Mutating a nanobody against a Dabb family protein

The target is a Dabb family protein from a Saprospiraceae bacterium: MNRRLFNSLGFTSLLAPMTGFNISLESKDPKQMKDIFIHHVFVWLKNPESESDLSQLIEGLQGLTKIKSIKSYHLGVPAATKRDVIDATYAVSWLTIFANSADEQAYQIDQIHLDFIKNYKHLWSKIVVYDSIDHE

The starting nanobody, numbered sequentially along its chain, is: EVQLVESGGGLVQPGGSLRLSCAASGYPLSSFINGWYRQAPGKGREFVAAILLGGETLYADSVKGRFTISRDNSKNTVYLQMNSLRAEDTAVYYCAAVDRRDFGDFYWGQGTQVTVSS

The two are predicted to dock like this:
């Protein structure tokens, strides 16, 4: 009987190391995100040169971070990069990651999200949304 | 335009039950996320329950185990069964329909009053 399997979970080194005959049900790449729903929004302002409008939009998006169903997020602005394939014309990039479609829907119906739309919708002229899931 | 009409509100004693209905016309409710929200006097509107596009249901912690949301697509109607009512459930209850495809509009009913009082 081989007790070594317990060491790979091992907080305690008392359980001998495990190698060799290990049967992995599924190996994971630590760089890979899996079992997620990505909701990525790009926002263009009606007044793209208005620092006040940009600040207000960012404030509103920061308020959305309190919504419990968000797994992780990134709030960004265009990077200082230039290539023919780069679209840097947006004002804000709002990336949200959810465990699944139901959690993204929970985000959309949250009162915080409702209040965000009511209070800030007047700021933008265009929104593009990319929703994606695992390819397999 | 989708039109939503709530009914079934009223006065009920603590521990009692009510069933709210939200009848829709204009578009099938199954094309929207369907929800119930409530607003007590002097407070902001708060989430109560929802049916998602995949059919999953969500509830506010304060109502879990006491309230049940359901939908009858043949009648284009959403229901909220409210059991074990408490004084803090007193509010105007609003039906909502939400299009997930953008930051789009919430479509709201006019509201129905629920009062829980002895």
């Amino acid at each position: 009987m081989n007790r070594r399997l317990f060491n790979s979970l091992g907080f305690t080194s008392l359980l001998a190391p495990m190698t060799g005959f290990n049967i992995s049900l599924e190996s994971k790449d630590p760089k890979q995100m899996k079992d997620i729903f990505i909701h990525h929004v790009f926002v263009w302002l009606k007044n793209p040169e208005s620092e006040s409008d940009l600040s207000q939009l960012i404030e509103g998006l920061q308020g959305l971070t309190k919504i419990k169903s968000i797994k992780s997020y990134h709030l960004g602005v265009p990077a200082a990069t230039k290539r023919d394939v780069i679209d840097a014309t947006y004002a804000v990039s709002w990336l949200t990651i959810f465990a699944n479609s139901a959690d993204e829907q929970a985000y959309q119906i949250d009162q915080i999200h409702l209040d965000f739309i009511k209070n800030y919708k007047h700021l933008w002229s265009k929104i593009v949304v990319y929703d994606s899931i695992d390819h397999e | 335009e989708v039109q939503l009409v709530e009914s079934g509100g009223g006065l009920v004693q603590p521990g009692g039950s009510l069933r709210l209905s939200c009848a829709a016309s204009g578009y099938p409710l199954s094309s929207f996320i369907n929800g119930w929200y409530r607003q007590a006097p002097g407070k902001g509107r708060e989430f109560v329950a929802a049916i998602l596009l995949g059919g999953e249901t969500l509830y506010a912690d304060s109502v879990k185990g006491r309230f049940t949301i359901s939908r009858d697509n043949s009648k284009n109607t959403v229901y909220l069964q409210m059991n074990s009512l408490r004084a803090e459930d007193t509010a105007v209850y609003y039906c909502a329909a939400v299009d997930r495809r953008d930051f789009g509009d919430f479509y709201w009913g006019q509201g129905t009053q629920v009062t829980v009082s002895s």

Every structure and binding outcome here is a computed prediction, and none comes from an experiment.

We need a binder at least as good as the starting nanobody. Does E56D+F103Y clear that bar? Yes, it is predicted to roughly match it. In CDR2, Asp56 grazes target Ala102 just as Glu56 does. In CDR3, Phe103 rests against the target's hydrophobic Val41, Ile117, Trp124 and Ile127, whereas the more polar tyrosine keeps only Ile127. A new salt bridge from binder Arg100 to target Asp131 may offset that loss. The starting nanobody remains the parent sequence, the one on which the next candidate is built.

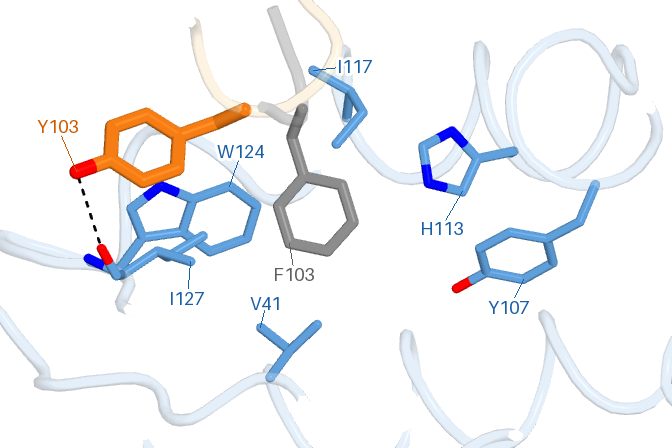
F103Y near target Val41, Ile117, Trp124 and Ile127, with the old side chain gray, the new one orange and target residues blue. Only one of the repeated predictions is pictured each time, with dashes for its possible hydrogen bonds; a bond that most other predictions lack is treated as absent in the text.

What verdict would you give L53E+V98R? Unfavourable; predicted binding goes down. In the parent sequence, Leu53 of CDR2 lies against target Gln105 and hydrogen-bonds to it through its own backbone, while Val98 of CDR3 meets target Ile109. The candidate cannot be placed reliably on the target, so its contacts are unknown. Burying charges where nonpolar side chains sit may be costly, but either mutation could be responsible.

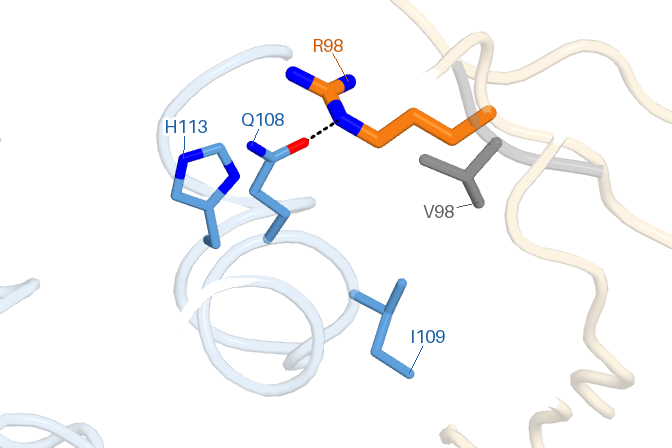
V98R beside target Gln108, Ile109 and His113.

Suppose someone swaps in I33W+R100E. Is that an upgrade? No, it is a large predicted downgrade, and no dependable bound structure emerges. Ile33 of CDR1 normally fits against target Gln105 and Ile109, where tryptophan may be too bulky. Arg100 of CDR3 forms a salt bridge with target Glu104 and a backbone hydrogen bond to target Gln108. Glutamate there would set one negative charge against another.

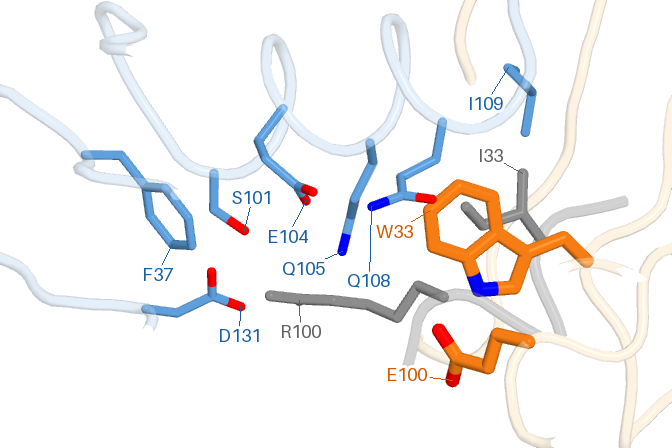
I33W+R100E with target Glu104, Gln105, Gln108, Ile109 and Asp131.

Can you tell me whether R100K+F106G improves or worsens binding? It is predicted to improve it. Binder Lys100 gives up arginine's backbone hydrogen bond to target Gln108 but forms salt bridges with both Glu104 and Asp131, an acidic patch well suited to a positive charge. Further along CDR3, Gly106 loses the phenylalanine's packing against target Ile109 and Leu114, while framework Arg45 gains contact with target Gln111. The charge pairing may outweigh the lost packing, or glycine may let the loop settle differently. Both mutations enter the parent sequence.

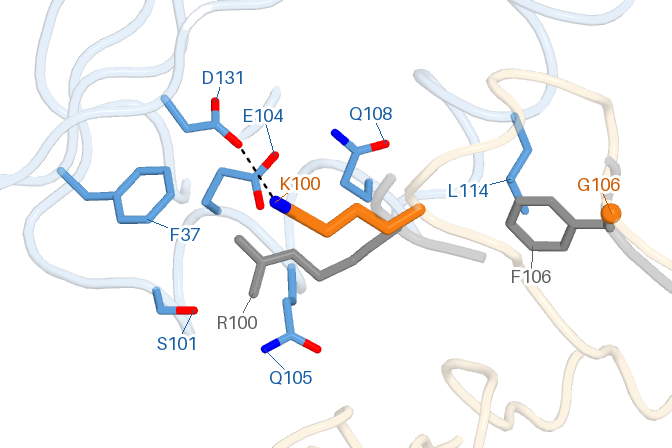
R100K+F106G with target Glu104, Gln108, Leu114 and Asp131.

Does A50L+L53K at least equal this new parent sequence? No, the prediction falls far short and offers no trustworthy placement. In CDR2, Ala50 only brushes target Ile109, but light contact need not mean there is room for leucine. Lys53 puts a charge where leucine lies against target Gln105. Candidates with either charge at position 53 have now fared poorly, which suggests a nonpolar preference, although each carries a second mutation.

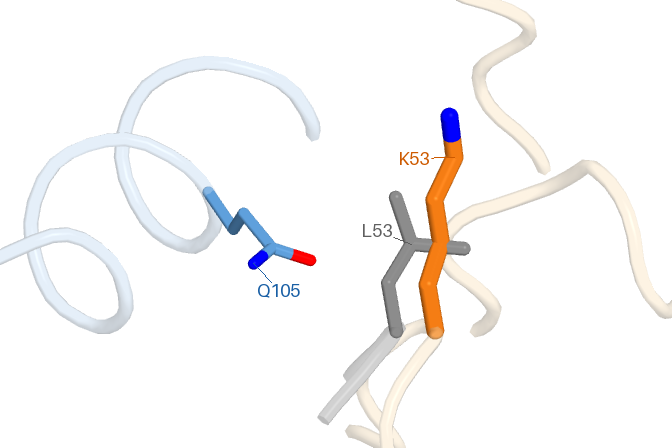
L53K next to target Gln105.

How would you judge A50P+L52I? Very unfavourable; computed binding drops sharply, and the bound arrangement is uncertain. Proline at binder position 50, near target Ile109, removes a backbone hydrogen-bond donor and could distort its strand. Binder Leu52 sits against target Ala102 and Gln105, and isoleucine, though similarly greasy, branches closer to the backbone. Either change might spoil the shape of CDR2.

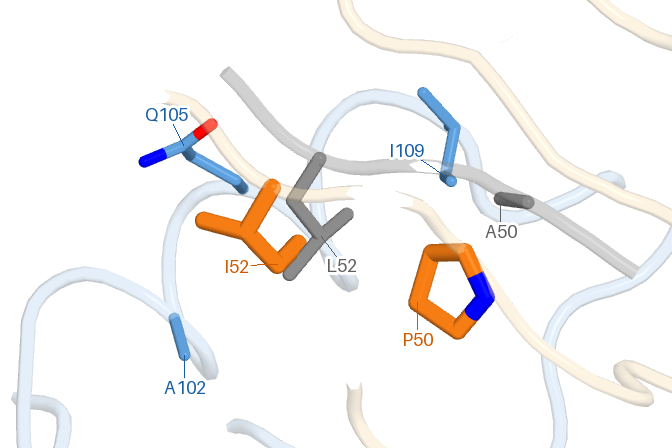
A50P+L52I with target Ala102, Gln105 and Ile109.

Suppose we try L52R+D105S instead. Is that a step up? No, it is modelled as a long step down, with no reliable docking to inspect. Arginine brings a long, charged side chain to the spot where binder Leu52 meets target Ala102 and Gln105. In CDR3, neutral serine cannot replace the salt bridge from Asp105 to target Lys121. Both are plausible costs, and the parent sequence stands.

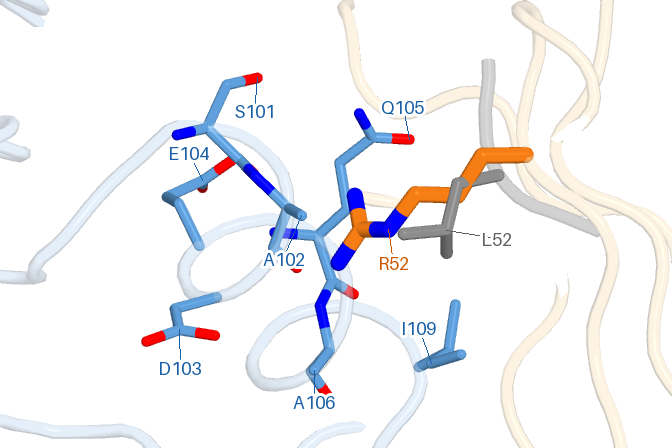
L52R, with the candidate laid onto the parent sequence's pose, near target Ala102, Gln105 and Ala106.

Does N34V+F103P help or hurt binding? The prediction is that it helps. In CDR1, Asn34 has no stable contact with the target, while valine lightly touches target Ile109. Binder Phe103, which by now only grazes target Ile117, becomes a proline that skims Ile127 and Val129. Elsewhere, binder Ile33 gains target Gln108, and framework Tyr37 leaves target Leu114 to lie against Gln111 and hydrogen-bond to its backbone. Framework Phe47 loses its packing with target Ile109. Because the mutated residues touch so lightly, the benefit may come from a reseated interface or a stiffer CDR3. Both mutations are carried forward.

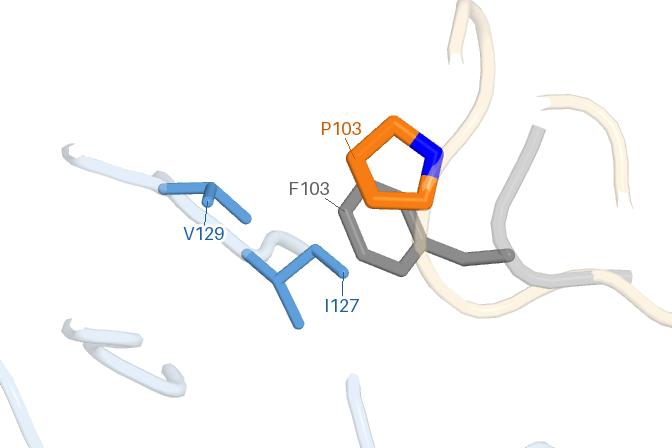
F103P beside target Ile127 and Val129.

We again need to match the parent sequence. Does I33W+V98Q manage it? No, it is predicted to miss by a wide margin, with no convincing bound structure. Binder Ile33 and Val98 both press against target Gln108 and Ile109, and Ile33 also meets Gln105. A large ring and a polar amide probably suit that surface less well than compact hydrocarbon. Both candidates containing Trp33 fare very poorly, though neither isolates it.

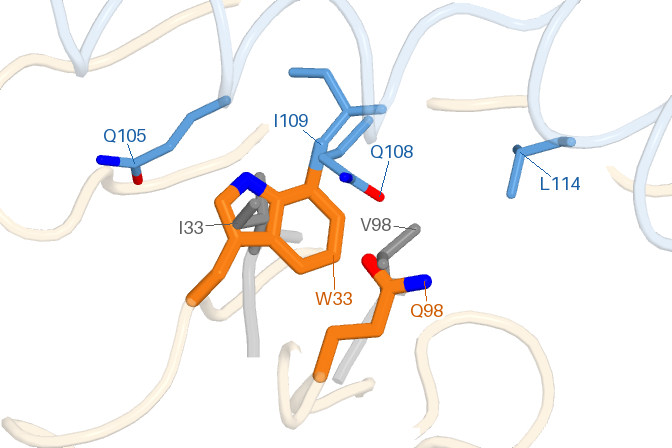
I33W+V98Q with target Gln105, Gln108, Ile109 and Leu114.

What is your verdict on V34R+A96I? Neutral; predicted binding is about flat. Binder Arg34 grazes target Ile109 much as valine does. At the base of CDR3, Ala96 only brushes target Ile109 and Leu114, whereas isoleucine packs against Leu114. Binder Tyr37, Ala50 and Glu56 gain packing with target Leu114, Ile109 and Ala102, respectively, but binder Ile33 and Val98 lose target Gln108, and binder Arg45 loses target Gln111. The gains and losses seem to cancel, and neither mutation is kept.

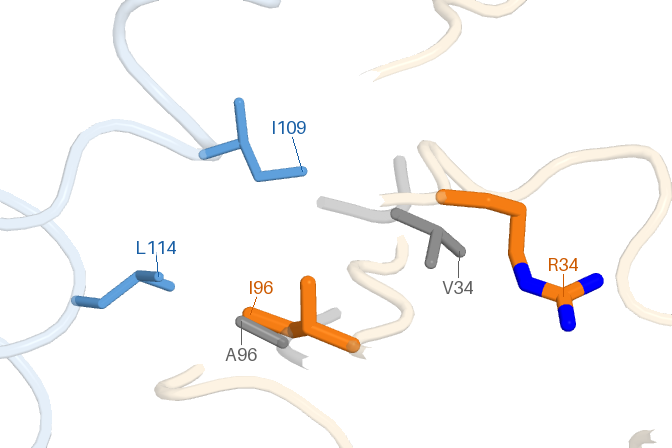
V34R+A96I near target Ile109 and Leu114.

Imagine swapping in K100P+G106F. Is that an upgrade? No, a severe downgrade is predicted. Binder Pro100 loses lysine's salt bridges to target Glu104 and Asp131 and scarcely reaches Gln108. The restored binder Phe106 nestles against target His113, Leu114 and Ile117. In the framework, Tyr37 and Arg45 let go of target Gln111, while Tyr37 and Phe47 return to target Leu114 and Ile109. The added hydrophobic contact apparently cannot make up for the lost polar interactions, although the ring itself may contribute to the shift.

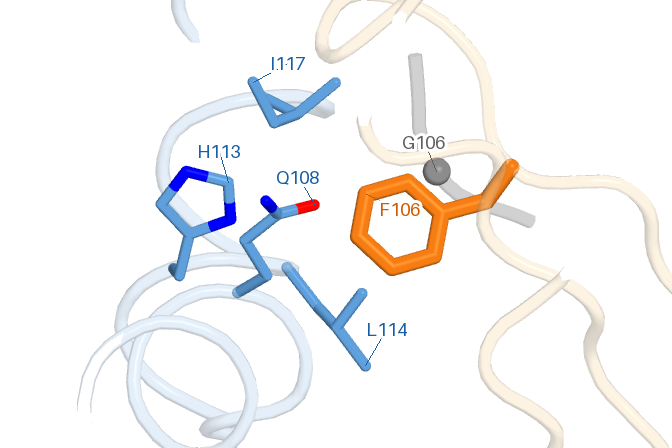
G106F among target Gln108, His113, Leu114 and Ile117.

Can you say whether A97W improves or worsens binding? It greatly worsens predicted binding. Ala97 in CDR3 lightly touches target Ile109 and Leu114, yet the much larger tryptophan makes no lasting contact with the target. Binder Tyr37 loses its hydrogen bond to target Gln111 and binder Val98 loses target Gln108, while framework Tyr37 and Phe47 regain target Leu114 and Ile109. This lone mutation seems to act indirectly, perhaps by crowding the base of the loop.

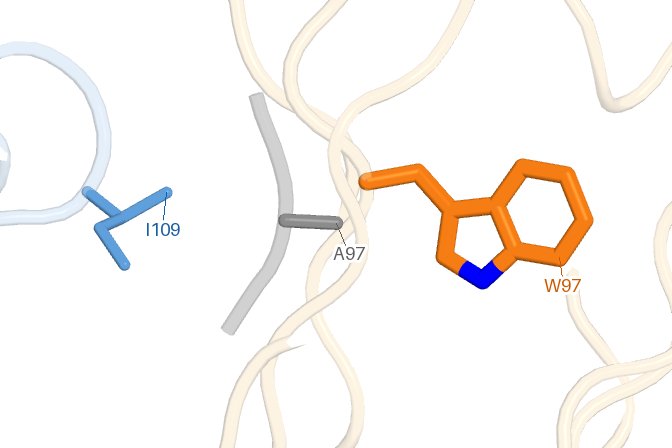
A97W with target Ile109.

Is A96Y at least as good as the parent sequence? No, its computed binding falls short. Binder Tyr96 turns alanine's light touch into packing against target Leu114, as isoleucine does, and framework Tyr37 and Phe47 pick up target Leu114 and Ile109. However, binder Val98 loses target Gln108, and Tyr37 loses both its packing and its hydrogen bond with target Gln111. The neutral Ile96 candidate keeps those Tyr37 interactions, which suggests that the aromatic ring is too large to leave the framework seated in the same way.

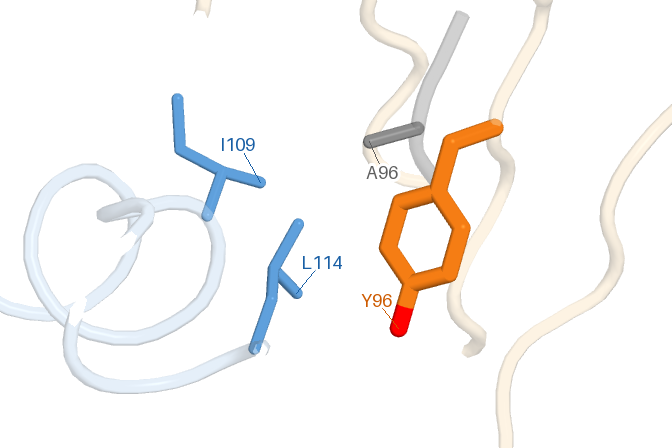
A96Y near target Ile109 and Leu114.

What verdict does D105E deserve? Favourable; predicted binding goes up. Aspartate and glutamate at this CDR3 position both form a salt bridge with target Lys121, and no other contact changes, so the contacts alone do not explain the gain. Glutamate's extra methylene may let the charges meet with less strain. The mutation joins the parent sequence.

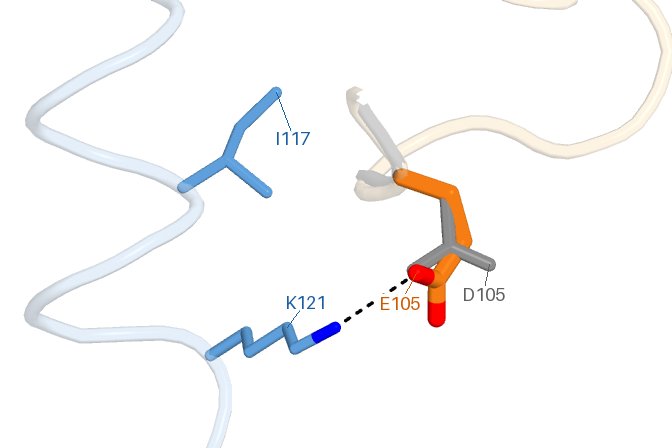
D105E beside target Ile117 and Lys121.

Suppose someone introduces I33G+E105Y. Is binding better for it? No, it is expected to be far worse, and the candidate has no clear placement. Glycine removes the binder Ile33 side chain that lies against target Gln105, Gln108 and Ile109, and tyrosine removes the charge that pairs binder Glu105 with target Lys121. Either loss could be serious, and neither mutation is kept.

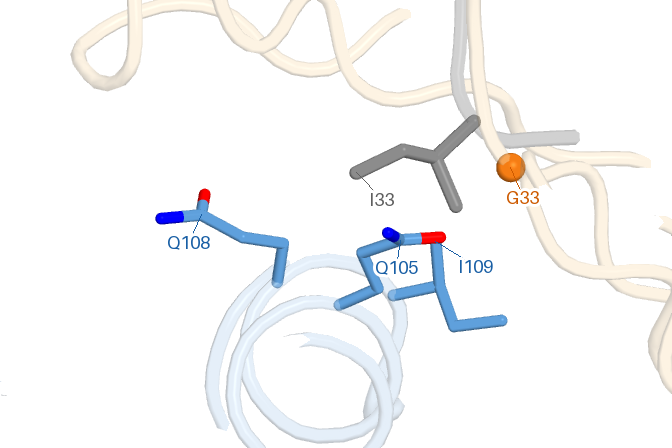
I33G with target Gln105, Gln108 and Ile109.

The best design overall carries N34V+R100K+F103P+D105E+F106G. Its interface is confidently modelled, and it is predicted to bind far better than the starting nanobody. Its sequence is: EVQLVESGGGLVQPGGSLRLSCAASGYPLSSFIVGWYRQAPGKGREFVAAILLGGETLYADSVKGRFTISRDNSKNTVYLQMNSLRAEDTAVYYCAAVDKRDPGEGYWGQGTQVTVSS

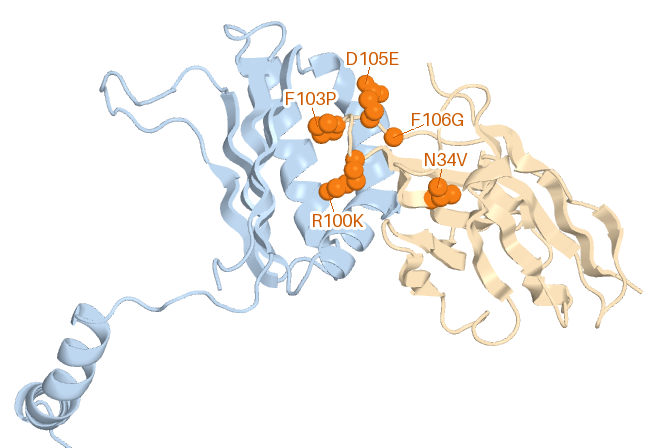
The whole final complex, with the target pale blue, the binder pale orange and the side chains that differ from the start as orange spheres.

So what does this target want from a binder? The predictions favour medium-sized nonpolar side chains against its helical surface of Ala102, Gln105, Ala106, Gln108 and Ile109, supplied by binder Ile33, Leu52, Leu53, Leu58 and Val98. The framework takes part too: Tyr37 hydrogen-bonds to the backbone of target Ile109 and Gln111, Arg45 also engages Gln111, and Trp108 covers target Leu114.

Around that core, the predictions favour complementary charges, with lysine at binder position 100 for target Glu104 and Asp131, and an acid at binder position 105 for target Lys121. Glutamate over aspartate there is the only gain traced to a single mutation. Binder Pro103, which rests on target Val129, belongs to the best combination along with Val34 and Gly106, but none is tested alone.

The predictions argue most directly against large aromatic residues at binder positions 96 and 97. Less certainly, since the mutations come in pairs, they disfavour tryptophan or glycine at 33, leucine or proline at 50, replacing Leu52, charged or polar residues at 53 and 98, and giving up the charges at 100 and 105. A larger side chain can add contacts and still lower predicted binding, so check what the rest of the interface loses in exchange.